Designing a nanobody against L-rhamnose mutarotase

The target was L-rhamnose mutarotase from an Acidobacteriota bacterium, possibly just one domain of the protein. Its binding site was a mostly helical patch that mixed charged and hydrophobic side chains.

Target sequence: MRQAFILTIRPGMEERYRETHRAVWPELIVEASRAGIRNHSSFVNGRTVFVYVEADNIDEANEKLMQVPIKLRWNKFMEDILEPGSTPLEEVFHMD

Starting nanobody (VHH) sequence: EVQLVESGGGLVQAGGSLRLSCVASGITISDDNLAWYRQPPGNERDWVATIFEDYTYYADSVKGRFTVSRDNAKNTLYLQMNSLEPEDTATYYCWDDDNKIWGQGTLVTVSS

In silico complex, binder last:
Amino acid sequence: MRQAFILTIRPGMEERYRETHRAVWPELIVEASRAGIRNHSSFVNGRTVFVYVEADNIDEANEKLMQVPIKLRWNKFMEDILEPGSTPLEEVFHMD
Amino acid sequence: EVQLVESGGGLVQAGGSLRLSCVASGITISDDNLAWYRQPPGNERDWVATIFEDYTYYADSVKGRFTVSRDNAKNTLYLQMNSLEPEDTATYYCWDDDNKIWGQGTLVTVSS
Repeated sequence: MRQAFILTIRPGMEERYRETHRAVWPELIVEASRAGIRNHSSFVNGRTVFVYVEADNIDEANEKLMQVPIKLRWNKFMEDILEPGSTPLEEVFHMD
Repeated sequence: EVQLVESGGGLVQAGGSLRLSCVASGITISDDNLAWYRQPPGNERDWVATIFEDYTYYADSVKGRFTVSRDNAKNTLYLQMNSLEPEDTATYYCWDDDNKIWGQGTLVTVSS
């Protein structure tokens, strides 16, 4: 299963976003894998972030992640960098 | 003054075991996000293990051989290292992410 969405970087935080994502906390990556995330890519253009993720069950993986303390700590860390909220994207084409 | 001090490093034969300690002074570490890192000779500092609340995390290279733990009464973080390999040779550092403090390091050398 695949999911994509848009996040918005706060004005002036573009390089900060890049810095934190070059060194994502290792323990967060471990928890994402435990939750079933297999692919996660973030693409940046200006203040716009395009996120793509894959898992066997996206909703279940996201639910598991939101219950672990290290993910909540990461979300709080990102509050100064990202504007709140996300924009879901509709998948309109897929090729294996 | 706030300090983290590692100890327990030394020379050990491959297949052996060591227990590293990191004692905190000037702060209480019982609720902190605590980690072990290591720097092999001539290389960058690599993540080894983390303990946060009741959760523990390990790098793939040490999983099943190393165990991170803490003793809140002694204000101490531990790393139990079993089945040591020459590739585990490094200076080991403790890290407190809440206070942004590194220890001074303790050298572990694993000989063939």

Residues are numbered sequentially along each chain, not by an antibody scheme. Every structure and effect on binding here was a computed prediction, and nothing was measured.

In the starting model, the nanobody's W47 and Y57 lay against the target helix bearing P26, E27, V30, E31 and R34, and its N33 and T50 hydrogen-bonded to target E27. Its F52 covered target P69, I70 and R73, while its D97 and D98 paired with that arginine. All mutations were in the nanobody, and each design was built on the best one so far, called the baseline.

Design 1, T56->W, was predicted to be very detrimental to binding relative to the baseline. T56 in CDR2 had made a backbone hydrogen bond with target R34, and with tryptophan the nanobody could not be placed reliably. A backbone bond need not depend on the side chain, so the contacts did not explain this, though the bulky ring may have disturbed the loop.

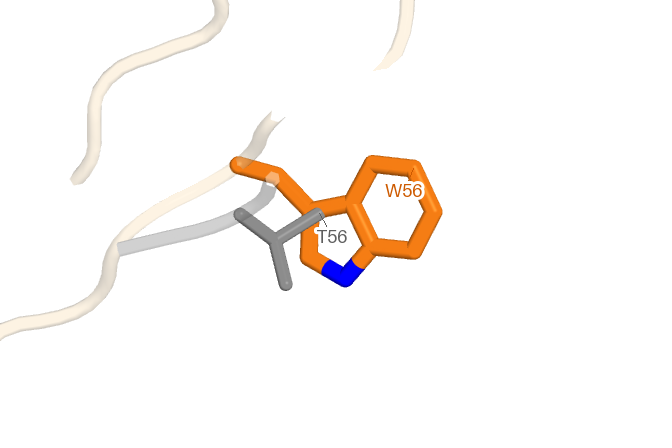
T56->W, with the old side chain gray and the new one orange; target residues, blue in close-ups, are too distant to appear here. Dashes in these pictures mark polar contacts in a single prediction; the discussion ignores those that don't recur across predictions.

Design 2 carried E53->Q + Y57->R, which would be expected to compromise binding severely. In CDR2, E53 had rested on target P69, while Y57 had spanned target E27, V30, E31 and R34 and hydrogen-bonded to E31. No dependable complex emerged. Arginine might have suited the glutamates, but it also brought positive charge toward target R34, and neither mutation could be blamed alone.

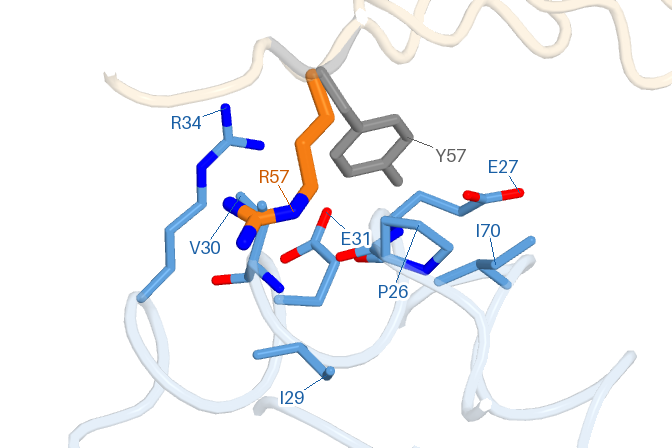
Y57->R overlaid on the baseline pose, near target E27, V30, E31 and R34.

Upon F52->H + E53->T + Y57->L in design 3, the complex was predicted to form far less readily. F52 in CDR2 had covered target P69, I70 and R73, and histidine offered a smaller, more polar ring. With the packing from E53 and Y57 altered too, the binding geometry became uncertain and the causes were inseparable.

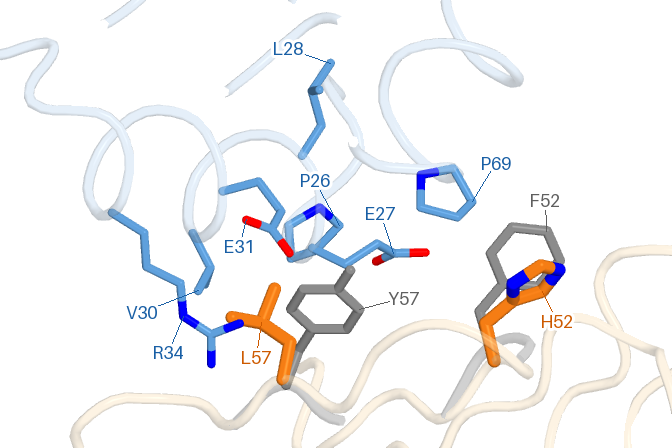
Y57->L and F52->H overlaid on the baseline pose, near target E27, V30, E31 and P69.

Design 4, D98->E, was computed to be very harmful to binding. D98 in CDR3 had formed a salt bridge with target R73, whereas the variant had no trustworthy placement. Glutamate kept the charge and added only a methylene, so the trouble may have been reach or loop shape.

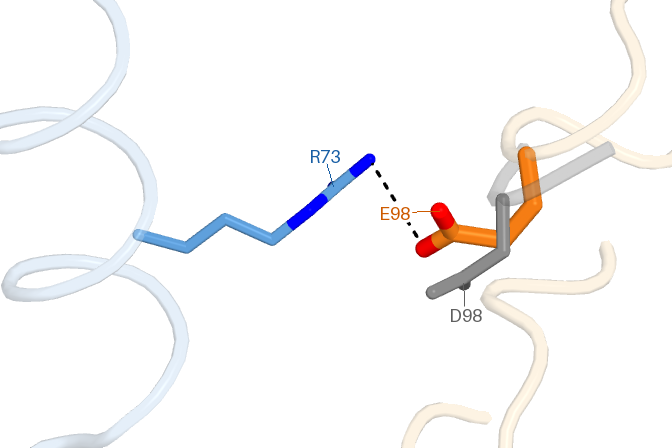
D98->E beside target R73.

With Y57->I, design 5 was predicted to bind much more weakly. The nanobody lost its well-defined position on the target. Isoleucine was still hydrophobic, but it lacked both the flat ring that had lain along the helix and the hydroxyl for target E31, which suggested that hydrophobicity alone was insufficient.

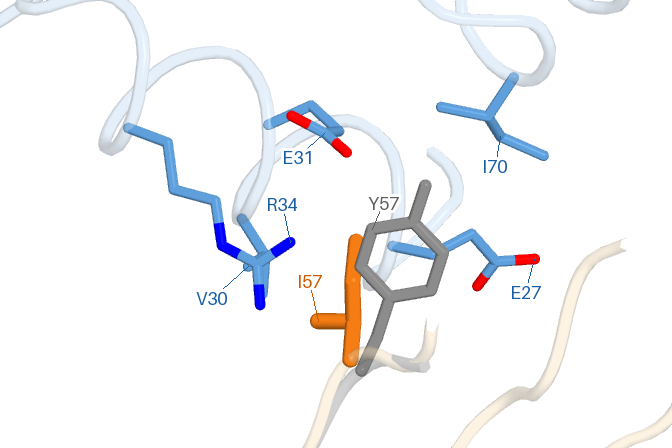
Y57->I overlaid on the baseline pose, near target E27, V30, E31 and R34.

Upon Y58->R in design 6, the complex was expected to form much less readily. Y58 in CDR2 had only grazed target V30, yet the variant could not be positioned with confidence. So slight a contact did not explain the loss, and the tyrosine may instead have supported the nanobody's own structure.

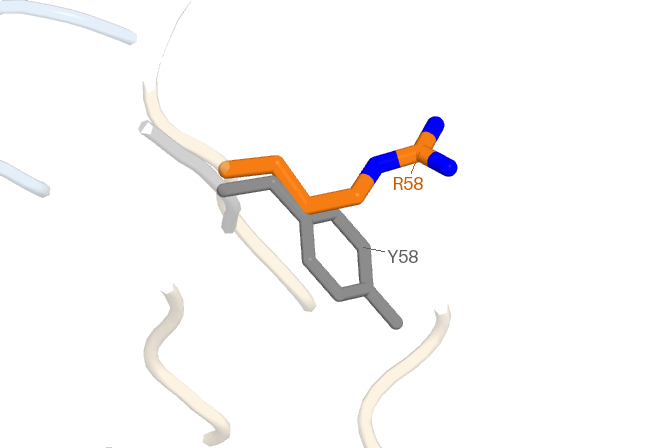
Y58->R, with no target residue near enough to draw.

Design 7, N33->S + E53->G + Y57->L, was a major setback for predicted binding. It altered the hydrogen-bond partner of target E27 in CDR1, the side chain on target P69 and the tyrosine along the helix, leaving no reliable model of the complex. Given design 5, losing Y57 was a plausible cause, though it was not isolated here.

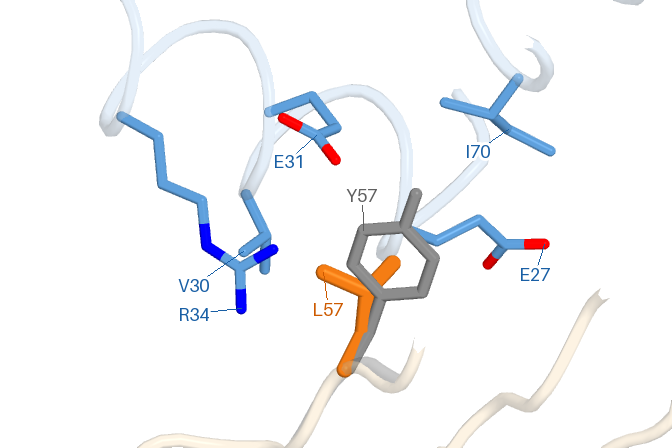
Y57->L overlaid on the baseline pose, near target E27, V30, E31 and R34.

Design 8 combined F52->E + Y57->L, which would be expected to impair binding greatly. Aromatic rings were removed from both halves of the site, and the docking became uncertain. A carboxylate seemed a poor match for nonpolar target P69 and I70, even with R73 nearby, but its share of the loss was unknown.

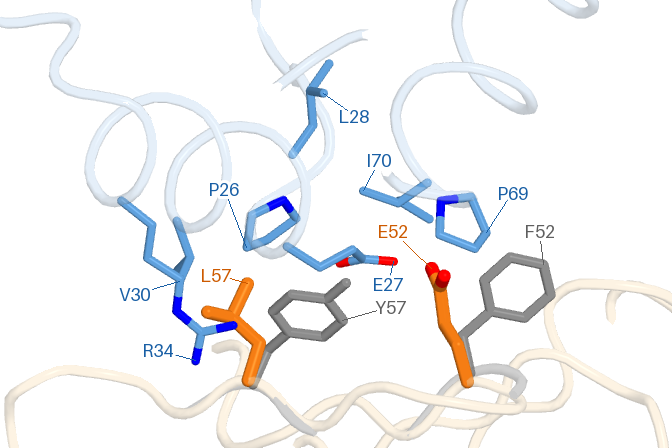
Y57->L and F52->E overlaid on the baseline pose, near target E27, V30, P69 and I70.

Upon F52->Y + T56->L in design 9, the complex was predicted to form more readily. Y52 covered target P69, I70 and R73 as phenylalanine had, and L56 kept the backbone hydrogen bond to target R34. The unchanged contacts did not reveal which mutation helped or why, although position 56 evidently accepted leucine more easily than tryptophan. Both mutations entered the baseline.

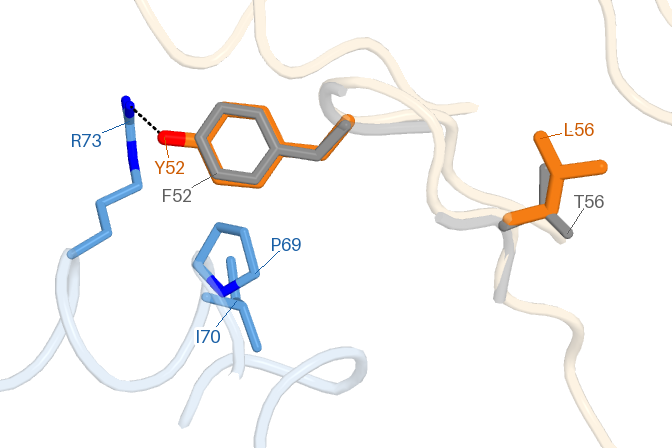
F52->Y + T56->L with target P69, I70 and R73.

Design 10, N33->Y + Y52->K, was likely very detrimental relative to the new baseline. There, N33 had only brushed target E27, I70 and R73, while Y52 had supplied the packing on target P69, I70 and R73. The variant had no convincing pose. Crowding at position 33 or replacing the ring at 52 with a positive charge near the target's arginine could each have been responsible.

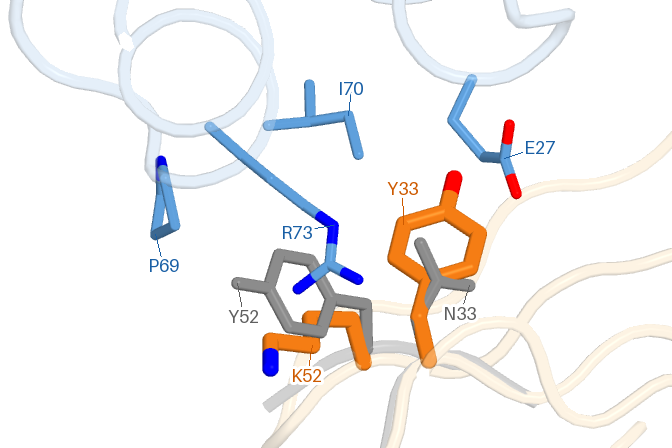
N33->Y + Y52->K overlaid on the baseline pose, near target E27, P69, I70 and R73.

With D97->R, design 11 was predicted to bind better. This CDR3 residue gave up its salt bridge to target R73, formed one with target E27 and packed against target W25. The long, positive side chain apparently found better partners, while D98 still paired with target R73. Although Y57 lost its packing on target R34, R97 was carried forward.

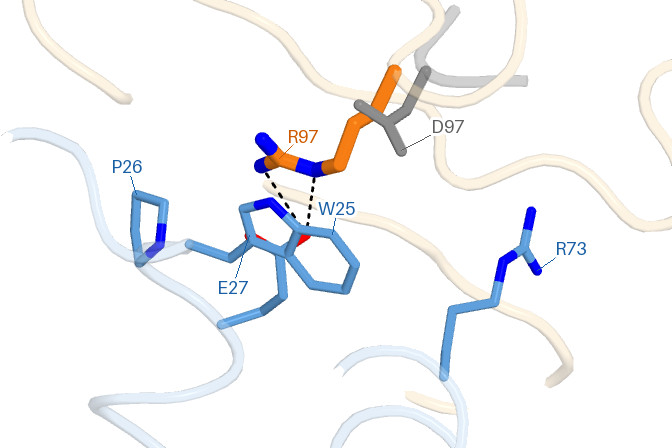
D97->R with target W25, P26, E27 and R73.

Upon Y57->M in design 12, the modelled complex formed far less readily. Y57 had still been lying on target E27, V30 and E31 and hydrogen-bonding to E31, and methionine left the binding mode unresolved. Like isoleucine, this flexible nonpolar chain apparently could not stand in for a ring with a polar tip.

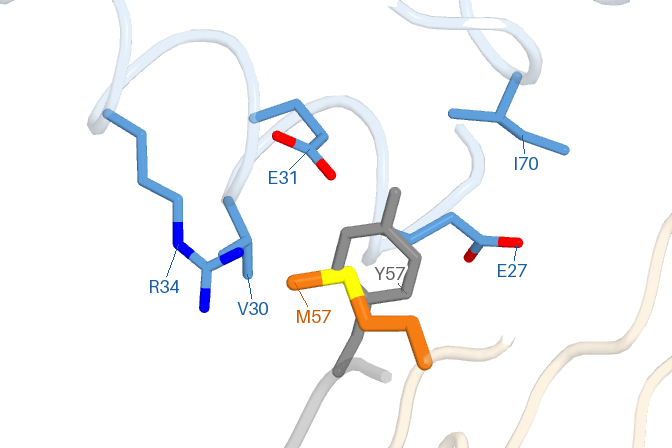
Y57->M near target E27, V30, E31 and R34.

Design 13, N33->S + Y55->R + D98->G, was predicted to be highly beneficial for binding and became the baseline. S33 kept the hydrogen bond to target E27. R55 in CDR2 preserved the tyrosine's packing on target P69 and added a salt bridge to target E31. G98 made no stable contact, but the nanobody's D32 in CDR1 took over pairing with target R73, and T50 lost its hydrogen bond to target E27. The added charge pair was an attractive explanation, though no mutation was tested alone. The handover to D32 might explain why D98 could be replaced here when it could not in design 4.

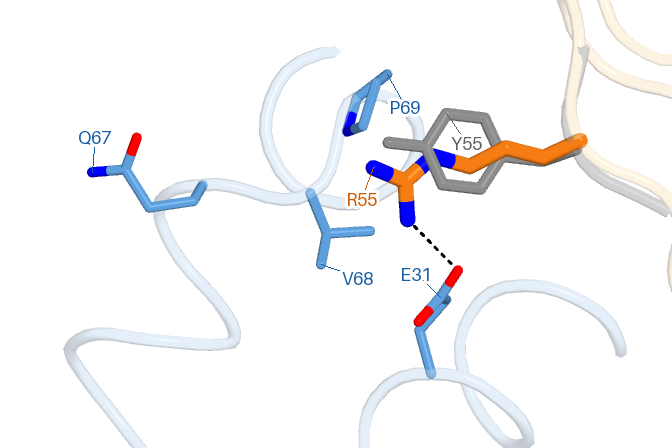
Y55->R with target E31, Q67, V68 and P69.

With S33->D in design 14, binding was expected to be compromised. Aspartate gained a salt bridge to target R73, but replaced the hydrogen bond to target E27 with a close approach of like charges. Elsewhere, T50 regained its hydrogen bond to target E27 and L56 its backbone bond to target R34, while R55 came close to that same arginine. The repulsions seemed to outweigh the gains, and S33 stayed.

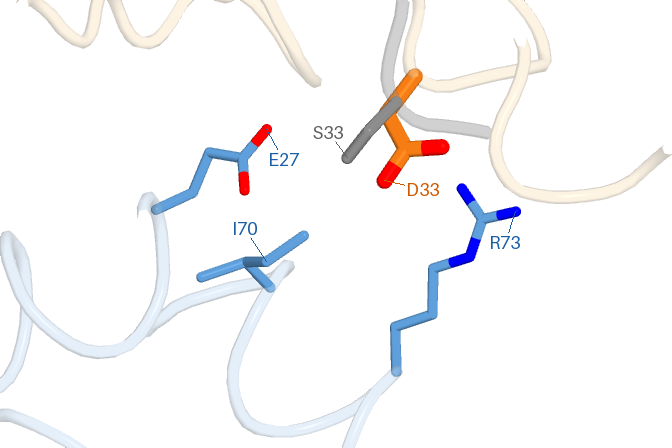
S33->D with target E27, I70 and R73.

Upon Y57->N in design 15, the complex was computed to form far less readily. The tyrosine's packing and its hydrogen bond to target E31 gave way to an uncertain placement. Asparagine could hydrogen-bond in principle, but was presumably too short and small to span the helix.

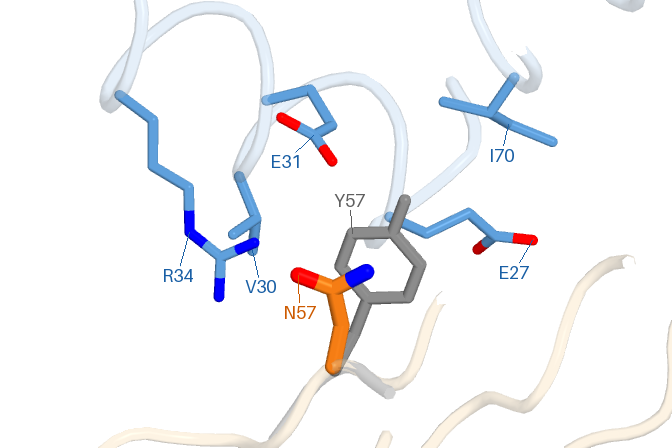
Y57->N overlaid on the baseline pose, near target E27, V30, E31 and R34.

Design 16, Y52->F + R97->Q, was predicted to be detrimental to binding and was not kept. F52 retained the packing on target P69, I70 and R73. Q97 still lay on target W25 but lost the salt bridge to target E27, to which T50 hydrogen-bonded again. The missing charge was the more visible explanation, although the lost hydroxyl at position 52 could also have mattered.

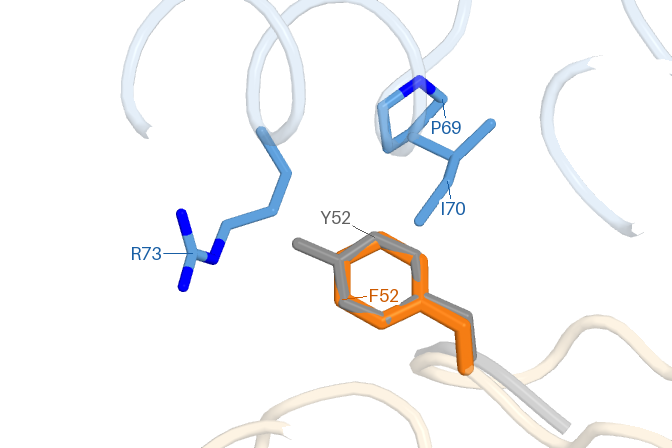
Y52->F with target P69, I70 and R73.

The best overall was design 13, which differed from the start by N33->S + F52->Y + Y55->R + T56->L + D97->R + D98->G. It was predicted to bind far better than the starting nanobody, with a confidently modelled interface.

Final sequence: EVQLVESGGGLVQAGGSLRLSCVASGITISDDSLAWYRQPPGNERDWVATIYEDRLYYADSVKGRFTVSRDNAKNTLYLQMNSLEPEDTATYYCWDRGNKIWGQGTLVTVSS

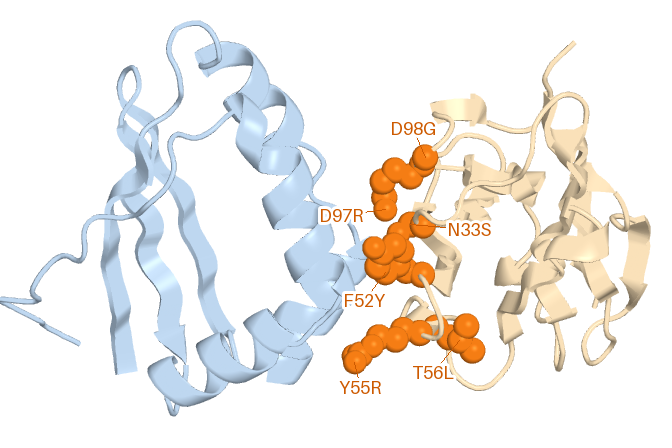
The final complex, with the target pale blue, the nanobody pale orange and the side chains changed from the start as orange spheres.

For this target, the predictions favored aromatic side chains in CDR2 surrounded by complementary charges. Tyrosine at nanobody position 57, lying across target E27, V30 and E31, was the clearest preference. Position 52 did best as an aromatic ring over target P69, I70 and R73, and framework W47, never varied, covered target P26 and V30. Around these, the favored arrangement had R97 reaching target W25 and E27, R55 reaching target E31 and P69, a small neutral hydrogen-bonding residue at 33, and an aspartate, at 98 or 32, paired with target R73.

The predictions argued against replacing Y57, putting negative charge at position 33 beside target E27, and introducing tryptophan at 56, arginine at 58 or glutamate at 98. Histidine or charged residues at 52 also fared poorly, though they were only tried alongside other mutations.